Interviewer: Which residue stands out at this site?

Designer: A loop phenylalanine, ringed by side chains of the binder, a nanobody. The target is a Brevibacterium protein containing a microcin J25-processing protein McjB C-terminal domain. All structures and binding effects here are computed, and none is measured.

Interviewer: The target sequence is: MVVPRPSFNGGIIRRVRTLVTIGSAKLLATRRPATIEKILRRVAVRCRPATAESSLSLRRDVEALSVTCAGEGCLPRSIAICLLSAQAGLRWPTWKTGVTLEPFRAHAWVECGDKPIGEPKDFRAGDYLVTIEIGAGRDW

The starting nanobody, numbered sequentially rather than by an antibody scheme, is: QLQLVESGGGLVQAGGSMRLSCAASGSGFFSLNGWHRQAPGKQRELVAAIFDGVTFYDDSVKGRFTISRDNTKNTVYLQMNSLKVEDTAVYYCARRELYGDKHLYWGQGTQVTVSS

Modelled complex:
Amino acid sequence: MVVPRPSFNGGIIRRVRTLVTIGSAKLLATRRPATIEKILRRVAVRCRPATAESSLSLRRDVEALSVTCAGEGCLPRSIAICLLSAQAGLRWPTWKTGVTLEPFRAHAWVECGDKPIGEPKDFRAGDYLVTIEIGAGRDW
Amino acid sequence: QLQLVESGGGLVQAGGSMRLSCAASGSGFFSLNGWHRQAPGKQRELVAAIFDGVTFYDDSVKGRFTISRDNTKNTVYLQMNSLKVEDTAVYYCARRELYGDKHLYWGQGTQVTVSS
Repeated sequence: MVVPRPSFNGGIIRRVRTLVTIGSAKLLATRRPATIEKILRRVAVRCRPATAESSLSLRRDVEALSVTCAGEGCLPRSIAICLLSAQAGLRWPTWKTGVTLEPFRAHAWVECGDKPIGEPKDFRAGDYLVTIEIGAGRDW
Repeated sequence: QLQLVESGGGLVQAGGSMRLSCAASGSGFFSLNGWHRQAPGKQRELVAAIFDGVTFYDDSVKGRFTISRDNTKNTVYLQMNSLKVEDTAVYYCARRELYGDKHLYWGQGTQVTVSS
């Protein structure tokens, strides 16, 4: 049985803003990691930490409006969550990329309070060697 | 269209040295790079990996093998020193272009044979 994508529950203005931000995240995801890191750090420096609840809600919105981000597109998905969080009140979940060696994998995700947001139940962030980590630049 | 081109393999006496190279034929940006090997009748195993300048080695090759990369040539290298007969295997370059599960590329393999 295939699990369906979440439905988008916002109004038209929020839908358009989310779609534009997903587009921007997809474009940014085509750039080199150093460029992605530089841009995201410039945004994060102005933000306070995000909550797990708000970050999960944003993840659901992104998945509802983008097939790529609901599936194999972990990089644009994670970027979109961060950019939407910043737009929604200068909040930022910790953005991470990491690799595992056995199996040979690379992944991108967000965390709040050291807890991954919206990843499968068997996901173990501790198995990854973190390659980039961008937290909020301001405290509470 | 994107292909990995491996070179540098062959026959070498025990105690000798050899360098393997793995160049990408197209433009690709690889976040995780490594070398695996497969001896006859055995499973393919990771030998060395490099990401963002950080290196990892299997215990059997530590101190003898060095992985490195040259981003200007989009090439990853495996320098193998103090070679042993048990290093004999087909060596495969593995490079992951981006994030997610679908962008893993493998070379076709190069034979390394260490004779005593």

What is the expected binding outcome of Y99P?

Designer: Probably diminished binding, so the starting design remains the current lead. Tyr99 in CDR3 rests against target Leu75, and the mutant has no reliable binding pose. Proline removes the aromatic ring and constrains the backbone; either could matter.

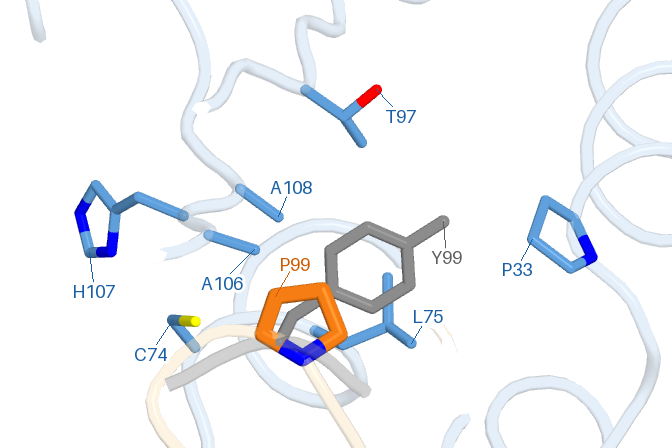
Y99P near target Cys74, Leu75 and His107, with the old side chain gray, the new one orange and target residues blue. Here and below, any dashes link polar atoms that lie close in one sampled model; the text goes by what most predictions agree on, which may be fewer bonds.

Interviewer: Does F51N favour or disfavour binding?

Designer: It is predicted to disfavour binding. Phe51 in CDR2 covers target Val99, Leu129 and Thr131, whereas the mutant cannot be placed with confidence. A small polar amide probably suits this largely hydrophobic patch poorly.

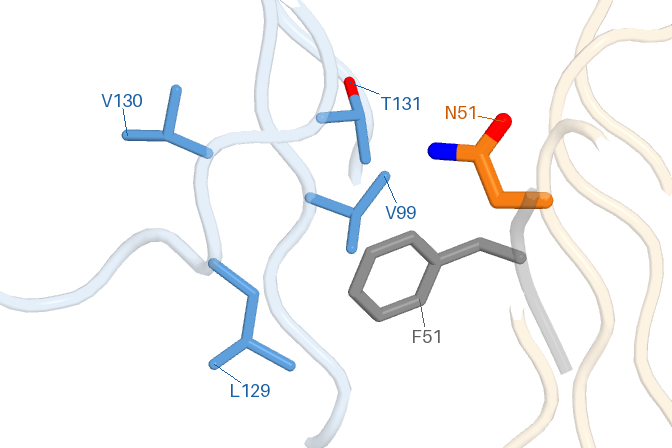
F51N beside target Val99, Leu129 and Thr131.

Interviewer: Predict which way A49R shifts affinity.

Designer: Downward; modelled affinity drops. Ala49 in CDR2 just grazes target Leu101 and Phe104, and with arginine the pose becomes uncertain. Burying a charge beside those nonpolar residues may be the cost.

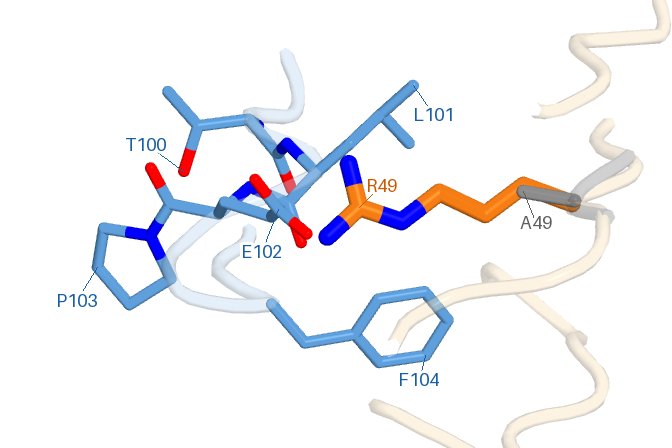
A49R laid onto the earlier design's pose, near target Leu101 and Phe104.

Interviewer: Is D101I a gain or a loss?

Designer: A predicted loss. Asp101 in CDR3 lies at the fringe of target Glu72 and Arg105, and isoleucine yields no convincing complex. A hydrophobic side chain may be ill suited to these charged surroundings.

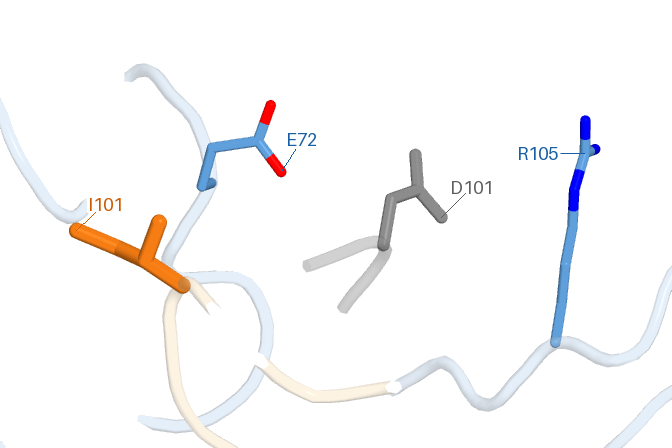
D101I laid onto the earlier design's pose, with target Glu72 and Arg105.

Interviewer: Is G53D good or bad news for binding?

Designer: Good news in the predictions, and this mutant becomes the current lead. Neither residue at this CDR2 position keeps contact with the target. Elsewhere, salt bridges form from binder Asp101 to target Arg105 and from binder Lys102 to target Glu72. The benefit seems indirect, perhaps from a less flexible loop.

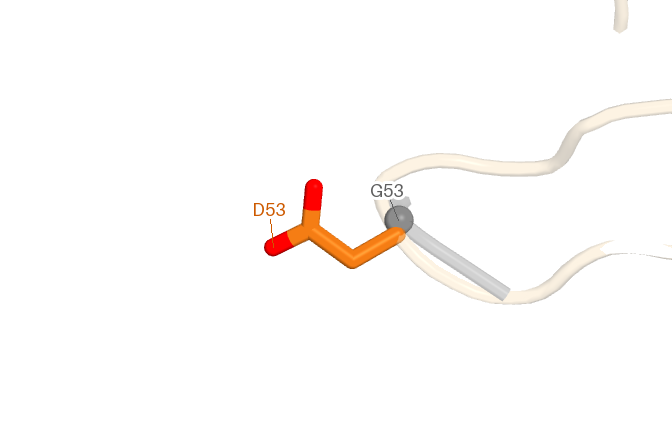
G53D with the old binder laid onto the new pose and no target residue close enough to draw.

Interviewer: What do you expect from A94G?

Designer: Weaker predicted binding than the current lead. Ala94, at the base of CDR3, meets target Phe104, and glycine leaves the pose in doubt. Even a lone methyl group may help seat that ring.

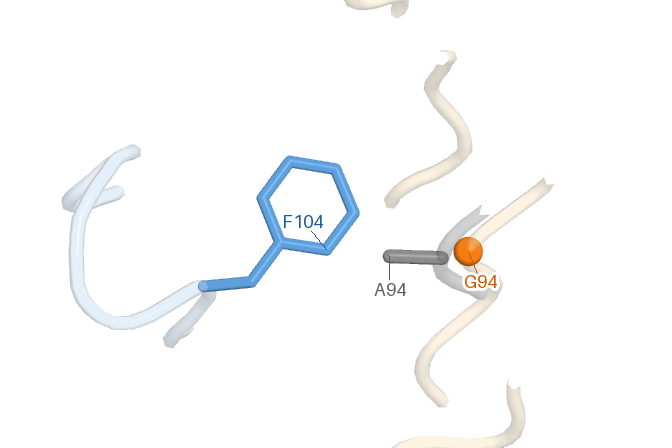
A94G beside target Phe104.

Interviewer: Comment on whether L104V helps or hinders binding.

Designer: It hinders modelled binding. The binder's Leu104 in CDR3 also lies against the target's Phe104, and valine gives no dependable pose. Valine is still hydrophobic but shorter, so reach may matter.

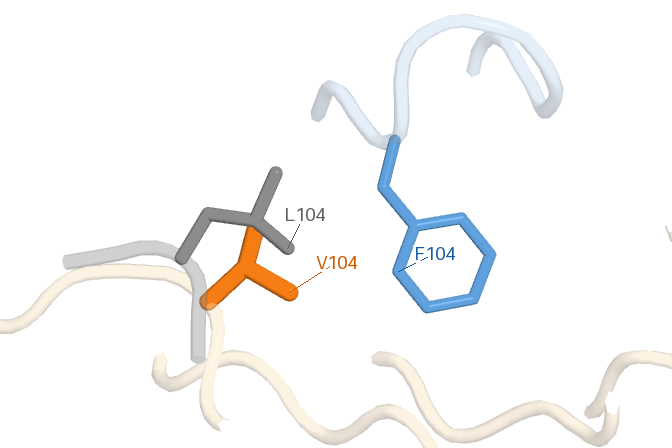
L104V beside target Phe104.

Interviewer: In which direction does H103Q move affinity?

Designer: Upward, by a large predicted margin, making G53D+H103Q the current lead. Neither histidine nor glutamine at this CDR3 position holds a target contact. However, binder Phe30 now settles against target Pro33, Ile36 and Leu75, while binder Phe29 leaves Pro33 and both recent salt bridges disappear. The new hydrophobic packing may outweigh those losses, though the contacts do not explain how glutamine brings it about.

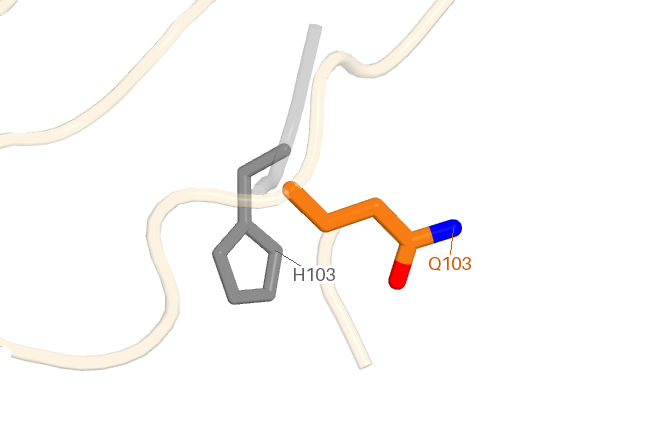
H103Q, with no target residue near enough to show.

Interviewer: Would you call N33D a gain or a loss?

Designer: A wash in the predictions, so it is not kept. Either residue at this CDR1 position only brushes target Phe104. Binder Asp52 loses target Pro33 and binder Tyr99 loses target Thr30, with little apparent cost.

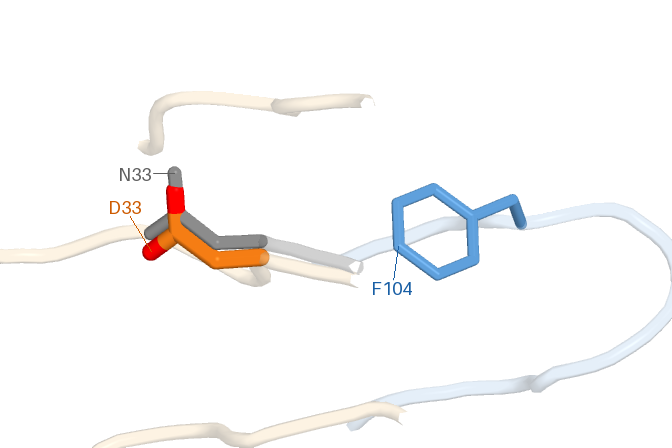
N33D near target Phe104.

Interviewer: What news does D101Y bring?

Designer: Very bad news: predicted binding is far weaker. Binder Asp101 now sits near the negative charge of target Glu72, so removing it might seem helpful, yet tyrosine gives no credible pose. As with isoleucine, a bulkier, less polar residue seems unwelcome in this part of CDR3.

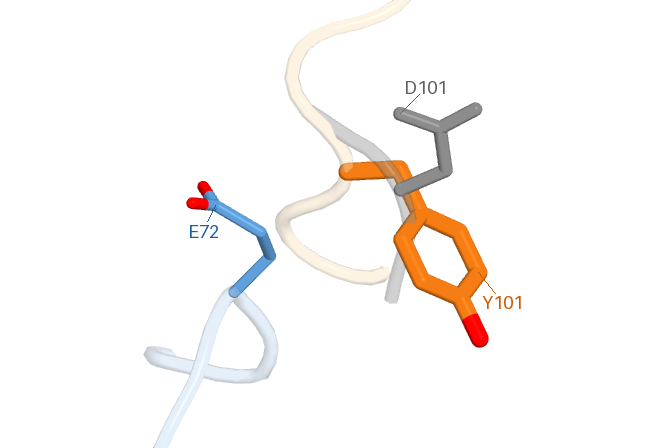
D101Y near target Glu72.

Interviewer: What outcome is expected for F56Y?

Designer: Binding is expected to stay about the same, and Phe56 stays. Both rings at this CDR2 position cover target Val99, Leu101 and Leu129, suggesting room for the hydroxyl. Binder Phe29 gains target Arg31, while binder Ala49 loses target Phe104.

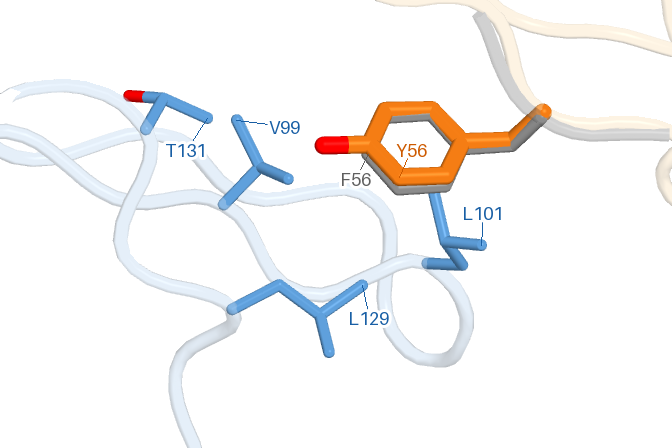
F56Y with target Val99, Leu101 and Leu129.

Interviewer: Does F30W work for or against binding?

Designer: Neither, as modelled, so it is not carried forward. Phe30 in CDR1 nestles among target Pro33, Ile36, Leu75, Thr97 and Ile132. Tryptophan trades Thr97 for target Trp95 and hydrogen-bonds to the backbone of target Arg31. Among other shifts, binder Leu98 loses its backbone hydrogen bond to target Leu75, so gains and losses may cancel.

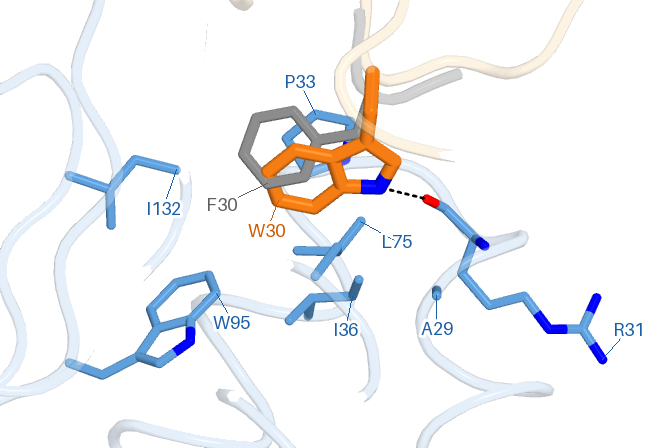
F30W among target Arg31, Pro33, Ile36, Leu75, Trp95 and Ile132.

Interviewer: Which way does V54I shift affinity?

Designer: Neither way; computed affinity is about unchanged, and valine stays. Val54 in CDR2 skims target Thr131, and the longer isoleucine makes fuller contact. Meanwhile target Glu72 loses both a backbone hydrogen bond from binder Lys102 and its unfavourable closeness to binder Asp101, plausibly an even trade.

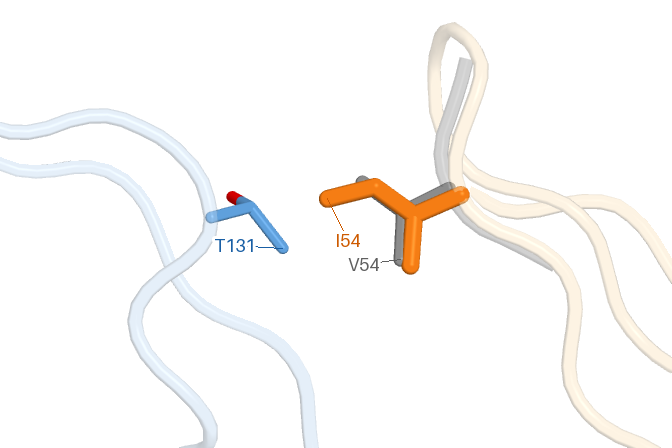
V54I beside target Thr131.

Interviewer: Does L98Y come out as a gain or a loss?

Designer: A large predicted loss. Leu98 in CDR3 fits against target Cys74, Leu75, Ala106 and His107, with backbone-to-backbone hydrogen bonds to the first two. Tyrosine keeps no stable contact, and the nanobody shifts. Binder Phe29 and Tyr99 find new partners, but binder Phe30 leaves target Pro33, Ile36 and Leu75. The ring is probably too bulky for leucine's niche.

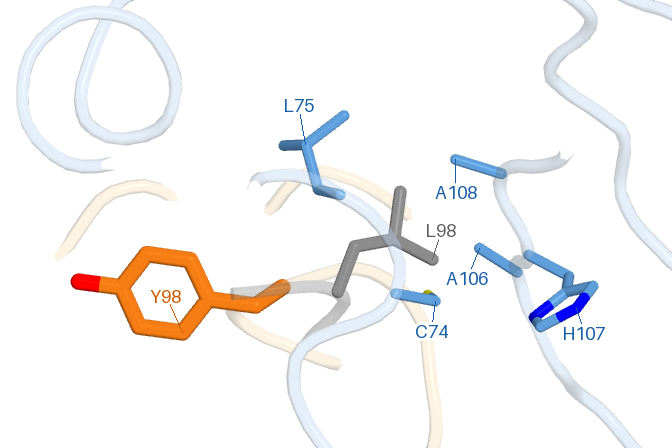
L98Y with target Cys74, Leu75, Ala106 and His107.

Interviewer: Is F30Y good news or bad?

Designer: Bad news for predicted binding. The CDR1 ring keeps target Pro33, Ile36, Leu75 and Thr97 but exchanges Ile132 for Trp95. Binder Ala49 and Phe51 also lose target Phe104 and Ala106, respectively. Since the larger tryptophan is tolerated, a hydroxyl in a hydrophobic pocket is a likelier problem than size.

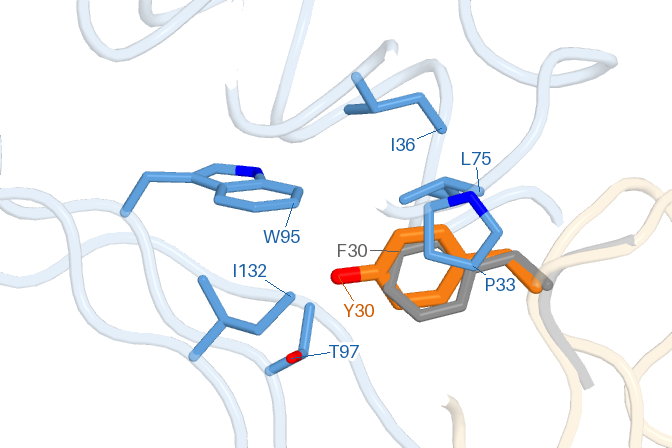
F30Y among target Pro33, Ile36, Leu75, Trp95, Thr97 and Ile132.

Interviewer: What is the expected effect of G28F?

Designer: Improved binding is expected, and the replacement joins the current lead. Gly28 in CDR1 hardly reaches target Thr30, whereas phenylalanine lies against it. Covering that surface may more than repay the contacts lost between binder Leu32 and target Val99, and binder Ala49 and target Phe104.

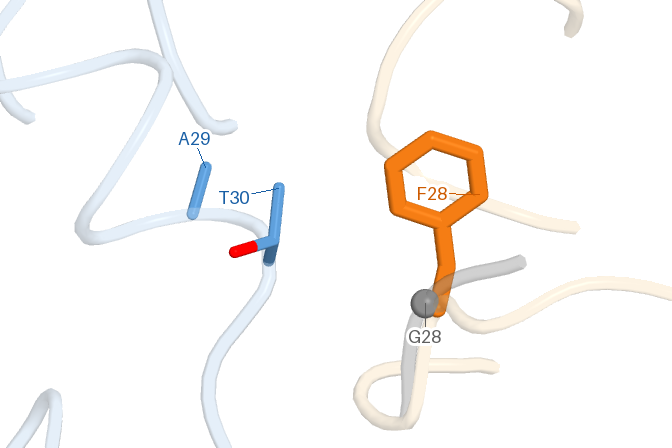
G28F beside target Ala29 and Thr30.

Interviewer: Is F30I favourable or unfavourable?

Designer: Unfavourable to modelled binding, so Phe30 stays. Isoleucine in CDR1 retains target Pro33 and Leu75 but loses Ile36, Thr97 and Ile132. Binder Leu98 also loses its backbone hydrogen bond to target Cys74. The smaller, branched side chain seems to underfill the pocket.

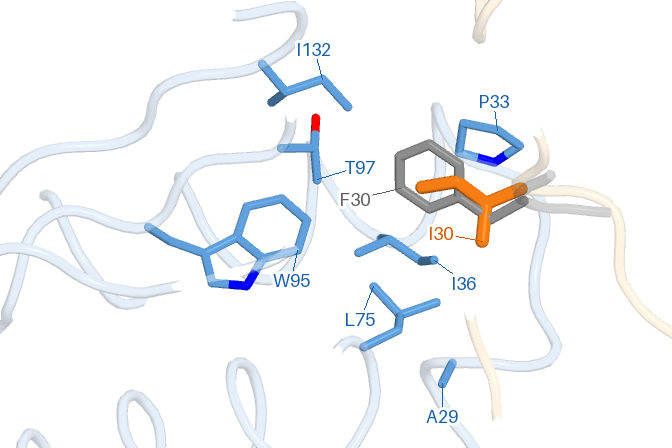
F30I among target Pro33, Ile36, Leu75, Thr97 and Ile132.

Interviewer: Predict the direction of the affinity change for A49M.

Designer: Neither direction; predicted affinity holds about level, and alanine stays. Ala49 in CDR2 scarcely meets target Leu101 and Phe104. Methionine engages both, plus target Val99, which binder Phe56 gives up. That tolerance suggests arginine's trouble here is more charge than length.

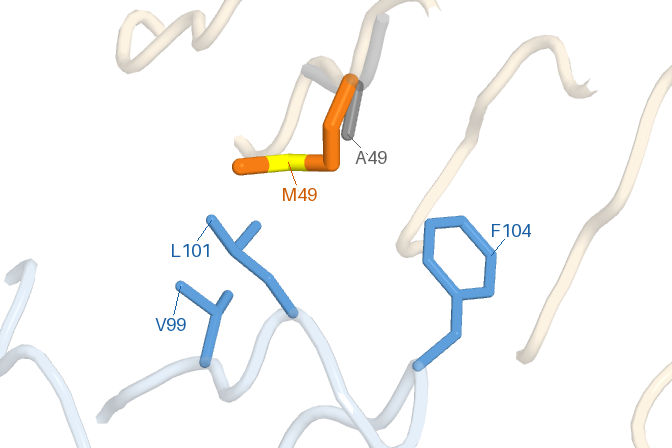
A49M with target Val99, Leu101 and Phe104.

Interviewer: Which design is best overall?

Designer: G28F+G53D+H103Q, with far better predicted binding than the start and a confidently modelled interface. Its sequence is: QLQLVESGGGLVQAGGSMRLSCAASGSFFFSLNGWHRQAPGKQRELVAAIFDDVTFYDDSVKGRFTISRDNTKNTVYLQMNSLKVEDTAVYYCARRELYGDKQLYWGQGTQVTVSS

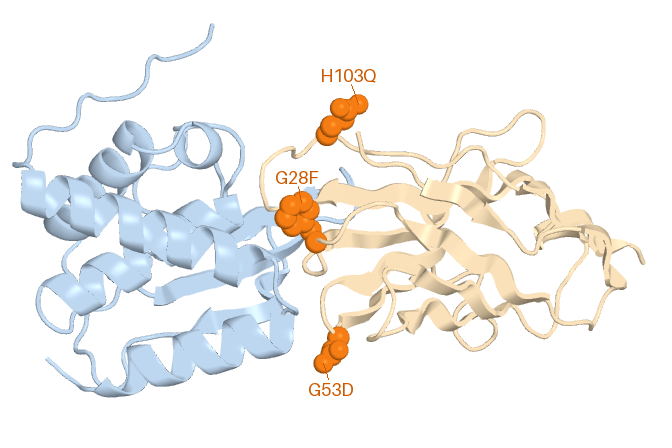
The whole final complex, with the target pale blue, the binder pale orange and the side chains of G28F+G53D+H103Q as orange spheres.

Interviewer: So what does this target want from a binder?

Designer: The predictions favour closely fitted hydrophobic side chains. Target Phe104 is enclosed by binder Leu32, His36, Leu46, Ala94, Arg96 and Leu104, and trimming Ala94 or Leu104 is costly. The target strands around Val99 and Thr131 suit aromatic rings at binder positions 51 and 56. The pocket by target Pro33, Ile36 and Leu75 prefers phenylalanine or tryptophan at binder position 30 over tyrosine or isoleucine.

In CDR3, they favour Leu98, its backbone paired with target Cys74 and Leu75, and Tyr99, which joins binder Phe28 against target Thr30. They also favour binder Asp53 and Gln103, although neither makes lasting contact, so positions off the interface deserve attention. Extra contact alone, as at binder positions 49 and 54, need not help.

On the binder, the predictions argue against arginine at 49, a small polar residue at 51, a bulky ring at 98, proline at 99, and large, less polar replacements for Asp101.